# Side-chain replacements in an antibody against a cryptochrome/photolyase protein

The starting design was an antibody Fv against a cryptochrome/DNA photolyase FAD-binding domain-containing protein from Gemmatimonadota. All structures and outcomes here were computed, not measured.

Target, possibly a single domain: MSRRGDPPLPPIPPPRDPSALLLDWREFRSRREGMVHAMSGGLWLHRHVWFGRRLAHLVSCDRARLLAWGDRVGLPAERLQYHPLKDPRDGLRREAWHWDLGGPYLPPPR

Starting design: VH: QVQLVQSGAEVKKPGSSVKVSCKASGYNFKSYFNEWVRQAPGQGLEWMGIIDLGNGSADYNQRFKGRVTITADESTSTAYMELSSLRSEDTAVYYCARINPLSLRDDGLWGQGTLVTVSS VL: DIVMTQTPLSLSVTPGQPASISCRSSQSIDDDIGYSRLHWYLQKPGQSPQLLIYEGSNRLSGVPDRFSGSGSGTDFTLKISRVEAEDVGVYYCMQVGANTITFGQGTKLEIK

A model of the two together, with the target as the first chain:
């Protein structure tokens, strides 16, 4: 039995705790500041647009902190994405993870 | 059971239109995007467009120059792709796929494909 | 628009030997934070395409570890360390940009 491709996932429920969407992350005006925050173990919220849709990445080198955040809001751990990123402080690629956020999981503007 | 089932093969004349259906079952239709990809015989894959099933907003490959329209009917959990002003080079197998709105990629659920043949 | 160019377009490999497929984009496909939404698909004969590698290097669950992906910017590579008979088919790279989605032309893998 082939398991190629992402397995089908159950419908995404509403956030378990919508108020937790506002916790523990920071936004920055510059990509460099955000990346430094993420590479220091902070949670960096980076908003972006895809075909006109508002989305975000929640980025950090601290996998456990990202998982704790996801658990509070109701995101299954298997949805956490691994993607090494270049640390702007020394140019070295380091382990990093992110949530892909949209719809009811998109943190509102502050 | 979780599946996407497409309408059957069609033979069309140049200048006409075709509307292919893609019926979803076994999951929450509006929670996903629906993507369309075609493949001419012996050729590669060509992306056609995508629709956000939650709000009906669609986006298209500009190479079709407005000939493609993707719509959805929530009441029947069915997405549609309509291609107008058909030409012989539109002969292809047309696929629909379910797109995870968080990861922005397919999650392994594809329709079986619909052969559309355009001939005079 | 972004053009994805695959090389080679066809490749014939003895079982057990390695294979390597290149995908080049006409411009950088890295996003603002350095992610490359570059995916690799396999279409086996008579089947719908199946995703193997997402975002350059991430294997999906169930994909054998003989498949690996690498690259960033404009240059991406899919490697198969030891080709098996079940690997036959056409391999496509696909970029998912902010407002464009493009496949490469495909690379047909055959067994010698």
């Amino acid at each position: 039995m082939s398991r190629r491709g992402d397995p089908p996932l159950p419908p995404i429920p509403p956030p378990r705790d919508p108020s937790a969407l506002l916790l523990d992350w920071r936004e920055f005006r510059s990509r460099r500041e955000g990346m430094v925050h993420a590479m220091s173990g902070g949670l960096w919220l980076h908003r972006h647009v895809w075909f006109g849709r508002r989305l975000a990445h929640l980025v950090s080198c601290d996998r456990a902190r990202l998982l704790a955040w996801g658990d509070r809001v109701g995101l299954p751990a298997e949805r956490l994405q691994y993607h090494p990123l270049k640390d702007p402080r020394d140019g070295l690629r380091r382990e990093a993870w992110h949530w892909d956020l949209g719809g009811p999981y998109l943190p509102p503007p502050r | 059971q979780v599946q996407l089932v497409q309408s059957g093969a069609e033979v069309k004349k140049p200048g006409s239109s075709v509307k292919v259906s893609c019926k979803a079952s076994g999951y929450n239709f509006k929670s996903y995007f629906n993507e369309w990809v075609r493949q001419a015989p012996g050729q590669g894959l060509e992306w056609m467009g995508i629709i956000d099933l939650g709000n009906g907003s669609a986006d298209y490959n500009q190479r079709f120059k407005g000939r493609v329209t993707i719509t959805a009917d929530e009441s029947t959990s069915t997405a549609y792709m309509e291609l107008s002003s058909l030409r012989s080079e539109d002969t292809a197998v047309y696929y629909c796929a379910r797109i995870n709105p968080l990861s922005l990629r397919d999650d392994g659920l594809w329709g079986q494909g619909t052969l559309v043949t355009v001939s005079s | 628009d972004i053009v994805m160019t695959q090389t080679p377009l066809s490749l014939s490999v003895t079982p057990g030997q390695p294979a390597s497929i290149s995908c080049r984009s006409s411009q950088s496909i890295d996003d603002d934070i350095g992610y490359s939404r570059l995916h690799w698909y396999l279409q086996k004969p008579g089947q719908s395409p199946q995703l193997l590698i997402y975002e350059g290097s991430n294997r999906l669950s169930g994909v054998p570890d003989r498949f690996s992906g690498s690259g960033s910017g404009t240059d991406f590579t899919l490697k198969i360390s030891r080709v098996e008979a079940e690997d036959v088919g056409v391999y496509y790279c696909m970029q998912v940009g902010a407002n464009t989605i493009t496949f490469g032309q495909g690379t047909k893998l055959e067994i010698k």

Numbering runs sequentially along each chain. Antibody residues are marked VH or VL, and unmarked residues belong to the target.

Both antibody chains gathered around the target's Trp50 and Phe51, while VH Asp52 and VH Asp59 formed salt bridges with Arg53. CDR-L1 lay against strands bearing Trp44, His46, His57, His83 and His98, and CDR-H3 reached Ile12 and Gln81. Each variant was built on the best design so far, the incumbent, and compared with it.

1. The variant combining VH tyrosine 32 to glutamate with VL isoleucine 101 to tyrosine was predicted to bind far more weakly than the start. VH Tyr32, in CDR-H1, had grazed Leu9 and Pro11, while VL Ile101, in CDR-L3, had rested against Phe51. The variant could not be placed reliably on the target. A tyrosine may have crowded Phe51, but neither replacement was tested alone, and both were dropped.

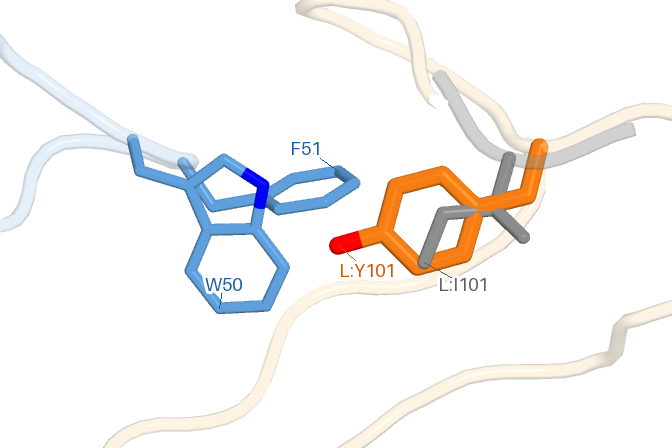
VL isoleucine 101 (gray) to tyrosine (orange) beside target Trp50 and Phe51 (blue), with the variant overlaid on the earlier pose. Only one of the repeated predictions is pictured each time, with dashes for its possible hydrogen bonds; the text counts only contacts that most of the models share.

2. Changing VH aspartate 107 to threonine left the antibody a stronger predicted binder. This CDR-H3 aspartate had brushed Asp6, Pro7 and Pro8, whereas threonine made no lasting contact. Removing a negative charge near Asp6 plausibly eased repulsion. Elsewhere, packing on Phe51 increased, and Arg53 traded its bonds with VH Ser57 and VH Asp59 for one with the VH Ser31 backbone. This became the incumbent.

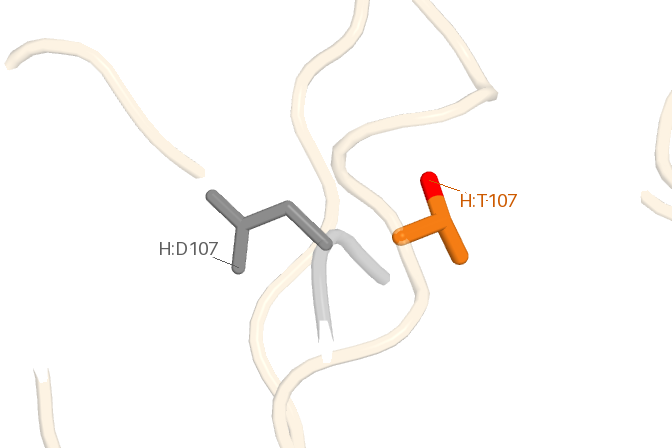
VH aspartate 107 to threonine, with the old binder overlaid on the new pose and no target residue close enough to draw.

3. In the calculations, VH asparagine 100 to aspartate appeared to boost binding. The CDR-H3 asparagine had only skimmed Arg79, but aspartate, similar in size and negatively charged, formed a salt bridge with it, the likely source of the gain. The pose shifted, bringing VH Pro101 against Ile12 and VH Leu104 against Trp50 while giving up the added Phe51 packing. The replacement was kept.

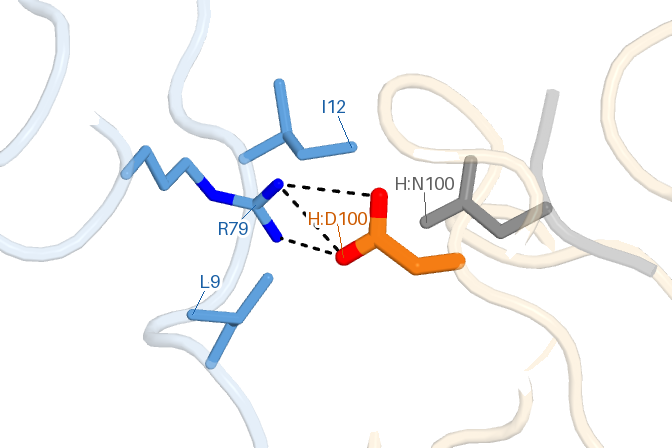
VH asparagine 100 to aspartate, with target Leu9, Ile12 and Arg79.

4. Incorporating VH glycine 108 to proline reduced predicted affinity. Neither residue held a target contact, but the pose moved and VH Arg105 lost its hydrogen bond to Gln81. Proline restricts the backbone far more than glycine does, so it may have reshaped CDR-H3. The glycine stayed.

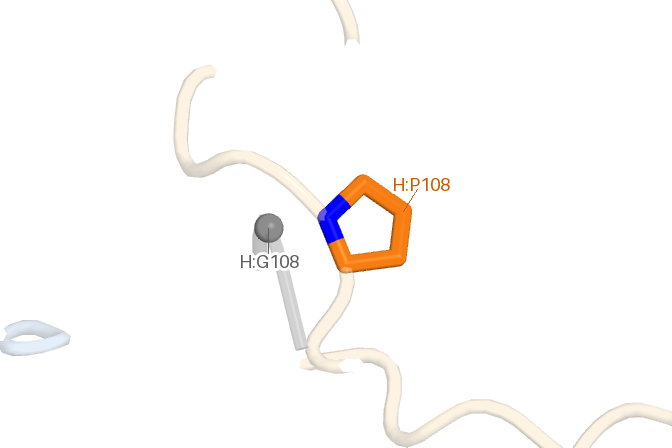
VH glycine 108 to proline, with the old binder overlaid on the new pose and no target residue within drawing range.

5. The variant with VL serine 61 to lysine and VL alanine 98 to glutamate was modelled as an equivalent binder to the incumbent. In CDR-L2, lysine gave up the serine's contact with Asp6. In CDR-L3, glutamate preserved the backbone-to-backbone hydrogen bond with Phe51. Neither was adopted.

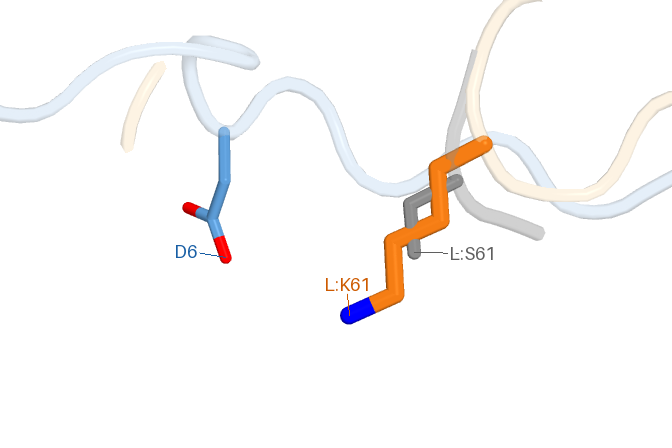
VL serine 61 to lysine, with target Asp6.

6. Changing VL alanine 98 to serine left an equally good predicted binder. The hydrogen bond to Phe51 survived again. Because it joined main-chain atoms, the side chain probably mattered little. The incumbent stood.

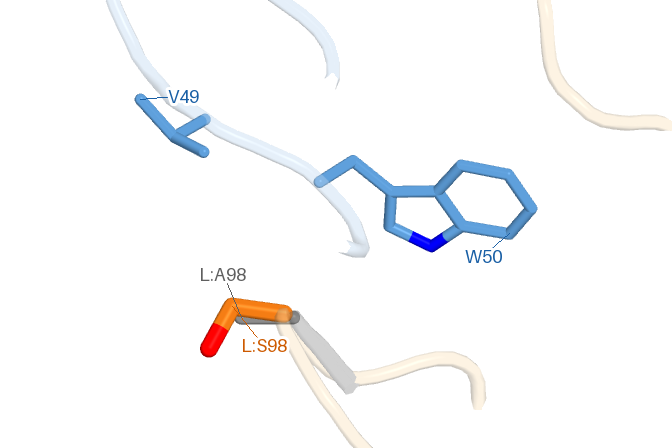
VL alanine 98 to serine, with target Val49 and Trp50.

7. As modelled, VL arginine 37 to phenylalanine appeared neutral. In the incumbent, this CDR-L1 arginine made only glancing contact with the target's His48, His57 and Asp100, and phenylalanine just reached His57. There may have been little to lose, and the arginine was retained.

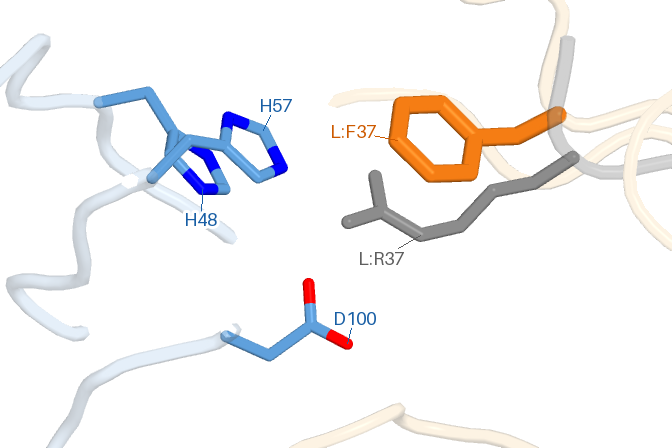
VL arginine 37 to phenylalanine, with target His48, His57 and Asp100.

8. Incorporating VH tyrosine 32 to phenylalanine and VH leucine 102 to phenylalanine lowered computed affinity. VH Phe32 lost the tyrosine's faint contact with Pro11. In CDR-H3, VH Phe102 kept the leucine's packing on Gly102 but not on Ile12, and VH Pro101 also left Ile12 as the pose shifted. The ring may have fitted that nonpolar spot poorly, though the two effects could not be separated. Both replacements were discarded.

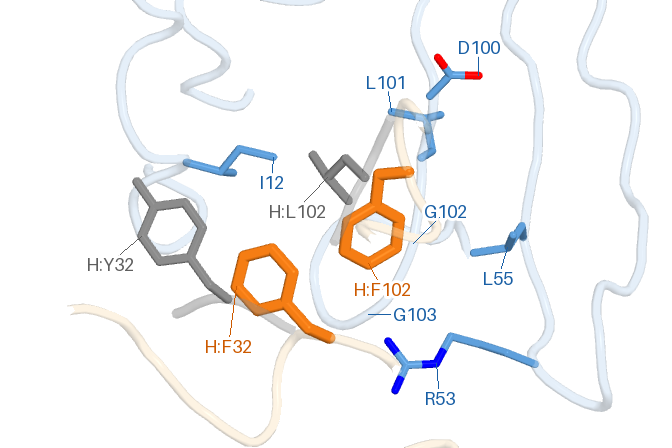
VH leucine 102 and VH tyrosine 32 to phenylalanine, with target residues including Ile12, Arg53, Leu101 and Gly102.

9. The variant pairing VH leucine 104 to isoleucine with VL glycine 97 to lysine was a weaker predicted binder than the incumbent. Both original residues had held Trp50, the CDR-H3 leucine by packing and the CDR-L3 glycine by a backbone hydrogen bond. In the shifted pose, isoleucine merely grazed Gln81 and lysine grazed Trp50. VH Ile99 moved onto Trp50, but the VH Pro101 contact with Ile12 and the hydrogen bond to Gln81 disappeared. Either replacement could have been responsible, and neither was kept.

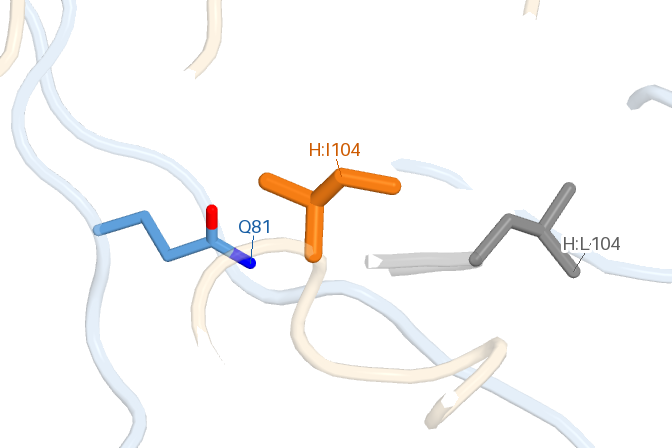
VH leucine 104 to isoleucine near target Gln81, with the old binder overlaid on the new pose.

10. Changing VH leucine 109 to phenylalanine left predicted binding about the same. Neither side chain engaged the target steadily from the end of CDR-H3. The hydrogen bond from VH Arg105 to Gln81 vanished here too, suggesting that its loss alone did not explain the earlier setbacks. The leucine remained.

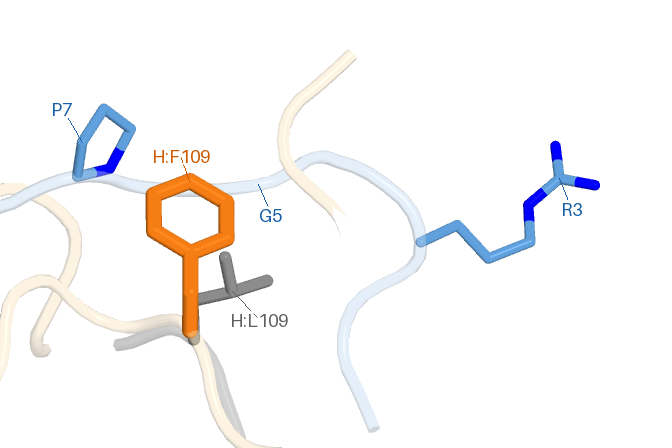
VH leucine 109 to phenylalanine, with target Arg3, Gly5 and Pro7.

11. By the model's account, VH threonine 107 to asparagine with VL aspartate 31 to asparagine appeared to strengthen binding. VH Asn107 picked up a light touch on Pro8. VL Asn31, in CDR-L1, brushed His57 as the aspartate had, and nearby VL Ile33 gained packing on Val59. These small changes did not clearly explain the gain or show which replacement supplied it. Both entered the incumbent.

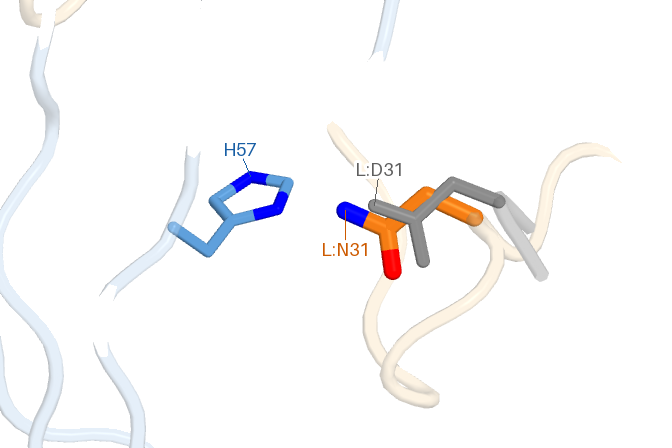
VL aspartate 31 to asparagine, with target His57.

12. Incorporating VL tyrosine 35 to phenylalanine did not appreciably alter predicted affinity. The CDR-L1 ring still lay against His83 and His98 and added Leu85, while the hydrogen bond to His98 was lost. Packing seemed sufficient without the hydroxyl, but the tyrosine stayed.

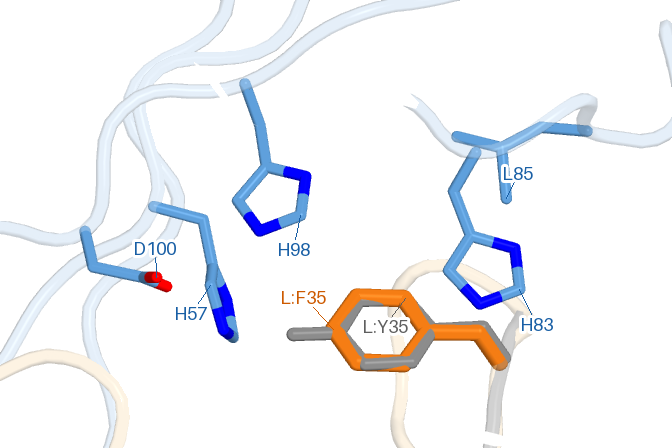
VL tyrosine 35 to phenylalanine, with target His57, His83, Leu85, His98 and Asp100.

13. The VH serine 103 to aspartate variant, set against the incumbent, was a far weaker binder in the prediction. The CDR-H3 serine had lightly touched Leu9 and the target's Asp100, so a new negative charge there may have been repelled. The aspartate settled against Leu9 in an altered pose. VH Pro101 moved from Ile12 to Arg53, and the Arg53 bonds with VH Ser57 and VH Asp59, which the incumbent had regained, broke. The variant was set aside.

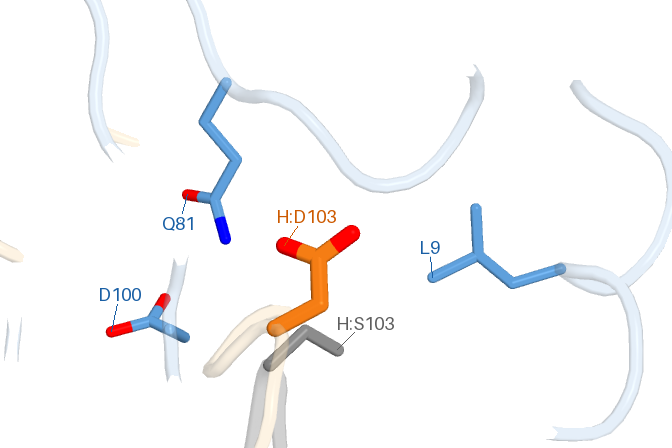
VH serine 103 to aspartate, with target Leu9, Gln81 and Asp100.

14. Changing VL tyrosine 35 to isoleucine and VL threonine 100 to serine left a comparable predicted binder. Isoleucine lost His98 but packed against His83 and Leu85, hinting that a ring was optional. In CDR-L3, serine skimmed Phe51 as threonine had. VL Arg37 gained a hydrogen bond to His57, and VL Glu55 no longer sat near the like-charged target Asp100, possibly offsetting the loss. Neither replacement was carried forward.

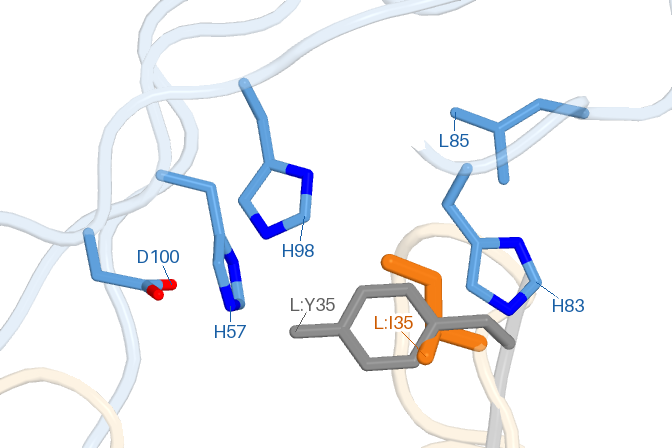
VL tyrosine 35 to isoleucine, with target His57, His83, Leu85, His98 and Asp100.

The best design was variant 11, carrying VH asparagine 100 to aspartate, VH aspartate 107 to asparagine and VL aspartate 31 to asparagine. It was predicted to bind far better than the start, with a confidently modelled interface.

Final design: VH: QVQLVQSGAEVKKPGSSVKVSCKASGYNFKSYFNEWVRQAPGQGLEWMGIIDLGNGSADYNQRFKGRVTITADESTSTAYMELSSLRSEDTAVYYCARIDPLSLRDNGLWGQGTLVTVSS VL: DIVMTQTPLSLSVTPGQPASISCRSSQSIDNDIGYSRLHWYLQKPGQSPQLLIYEGSNRLSGVPDRFSGSGSGTDFTLKISRVEAEDVGVYYCMQVGANTITFGQGTKLEIK

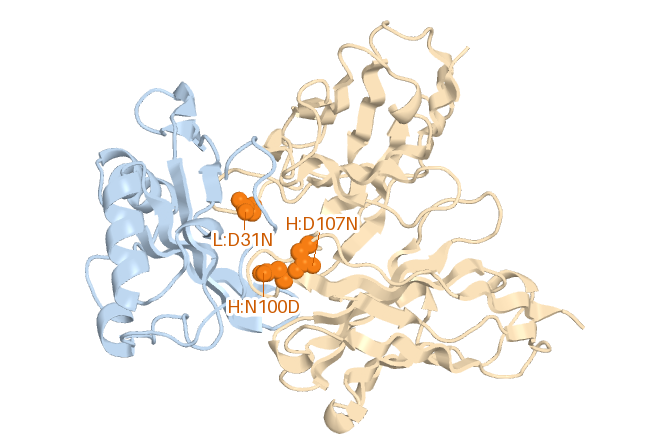
The final complex, with the target pale blue, the antibody pale orange and side chains that differ from the start as orange spheres.

The predictions favored acidic side chains facing the target's arginines, most clearly VH Asp100 at Arg79. The best design also paired VH Asp52 and VH Asp59 with Arg53, and VL Asp32 with Arg31. Nonpolar residues carried the packing: VH Phe33, VH Leu104 and VL Val96 on Trp50, VH Trp47 and VL Ile101 on Phe51, VH Pro101 and VH Leu102 on Ile12, and VL Ile33 on the histidine-rich strands, beside an aromatic or aliphatic residue at VL 35.

They also favored uncharged residues at VH 103 and VH 107, near target aspartates, and glycine over proline at VH 108. Variants that altered the residues holding Trp50, Phe51 or Ile12 through packing fared worse, though each carried a second replacement, so those positions call for caution.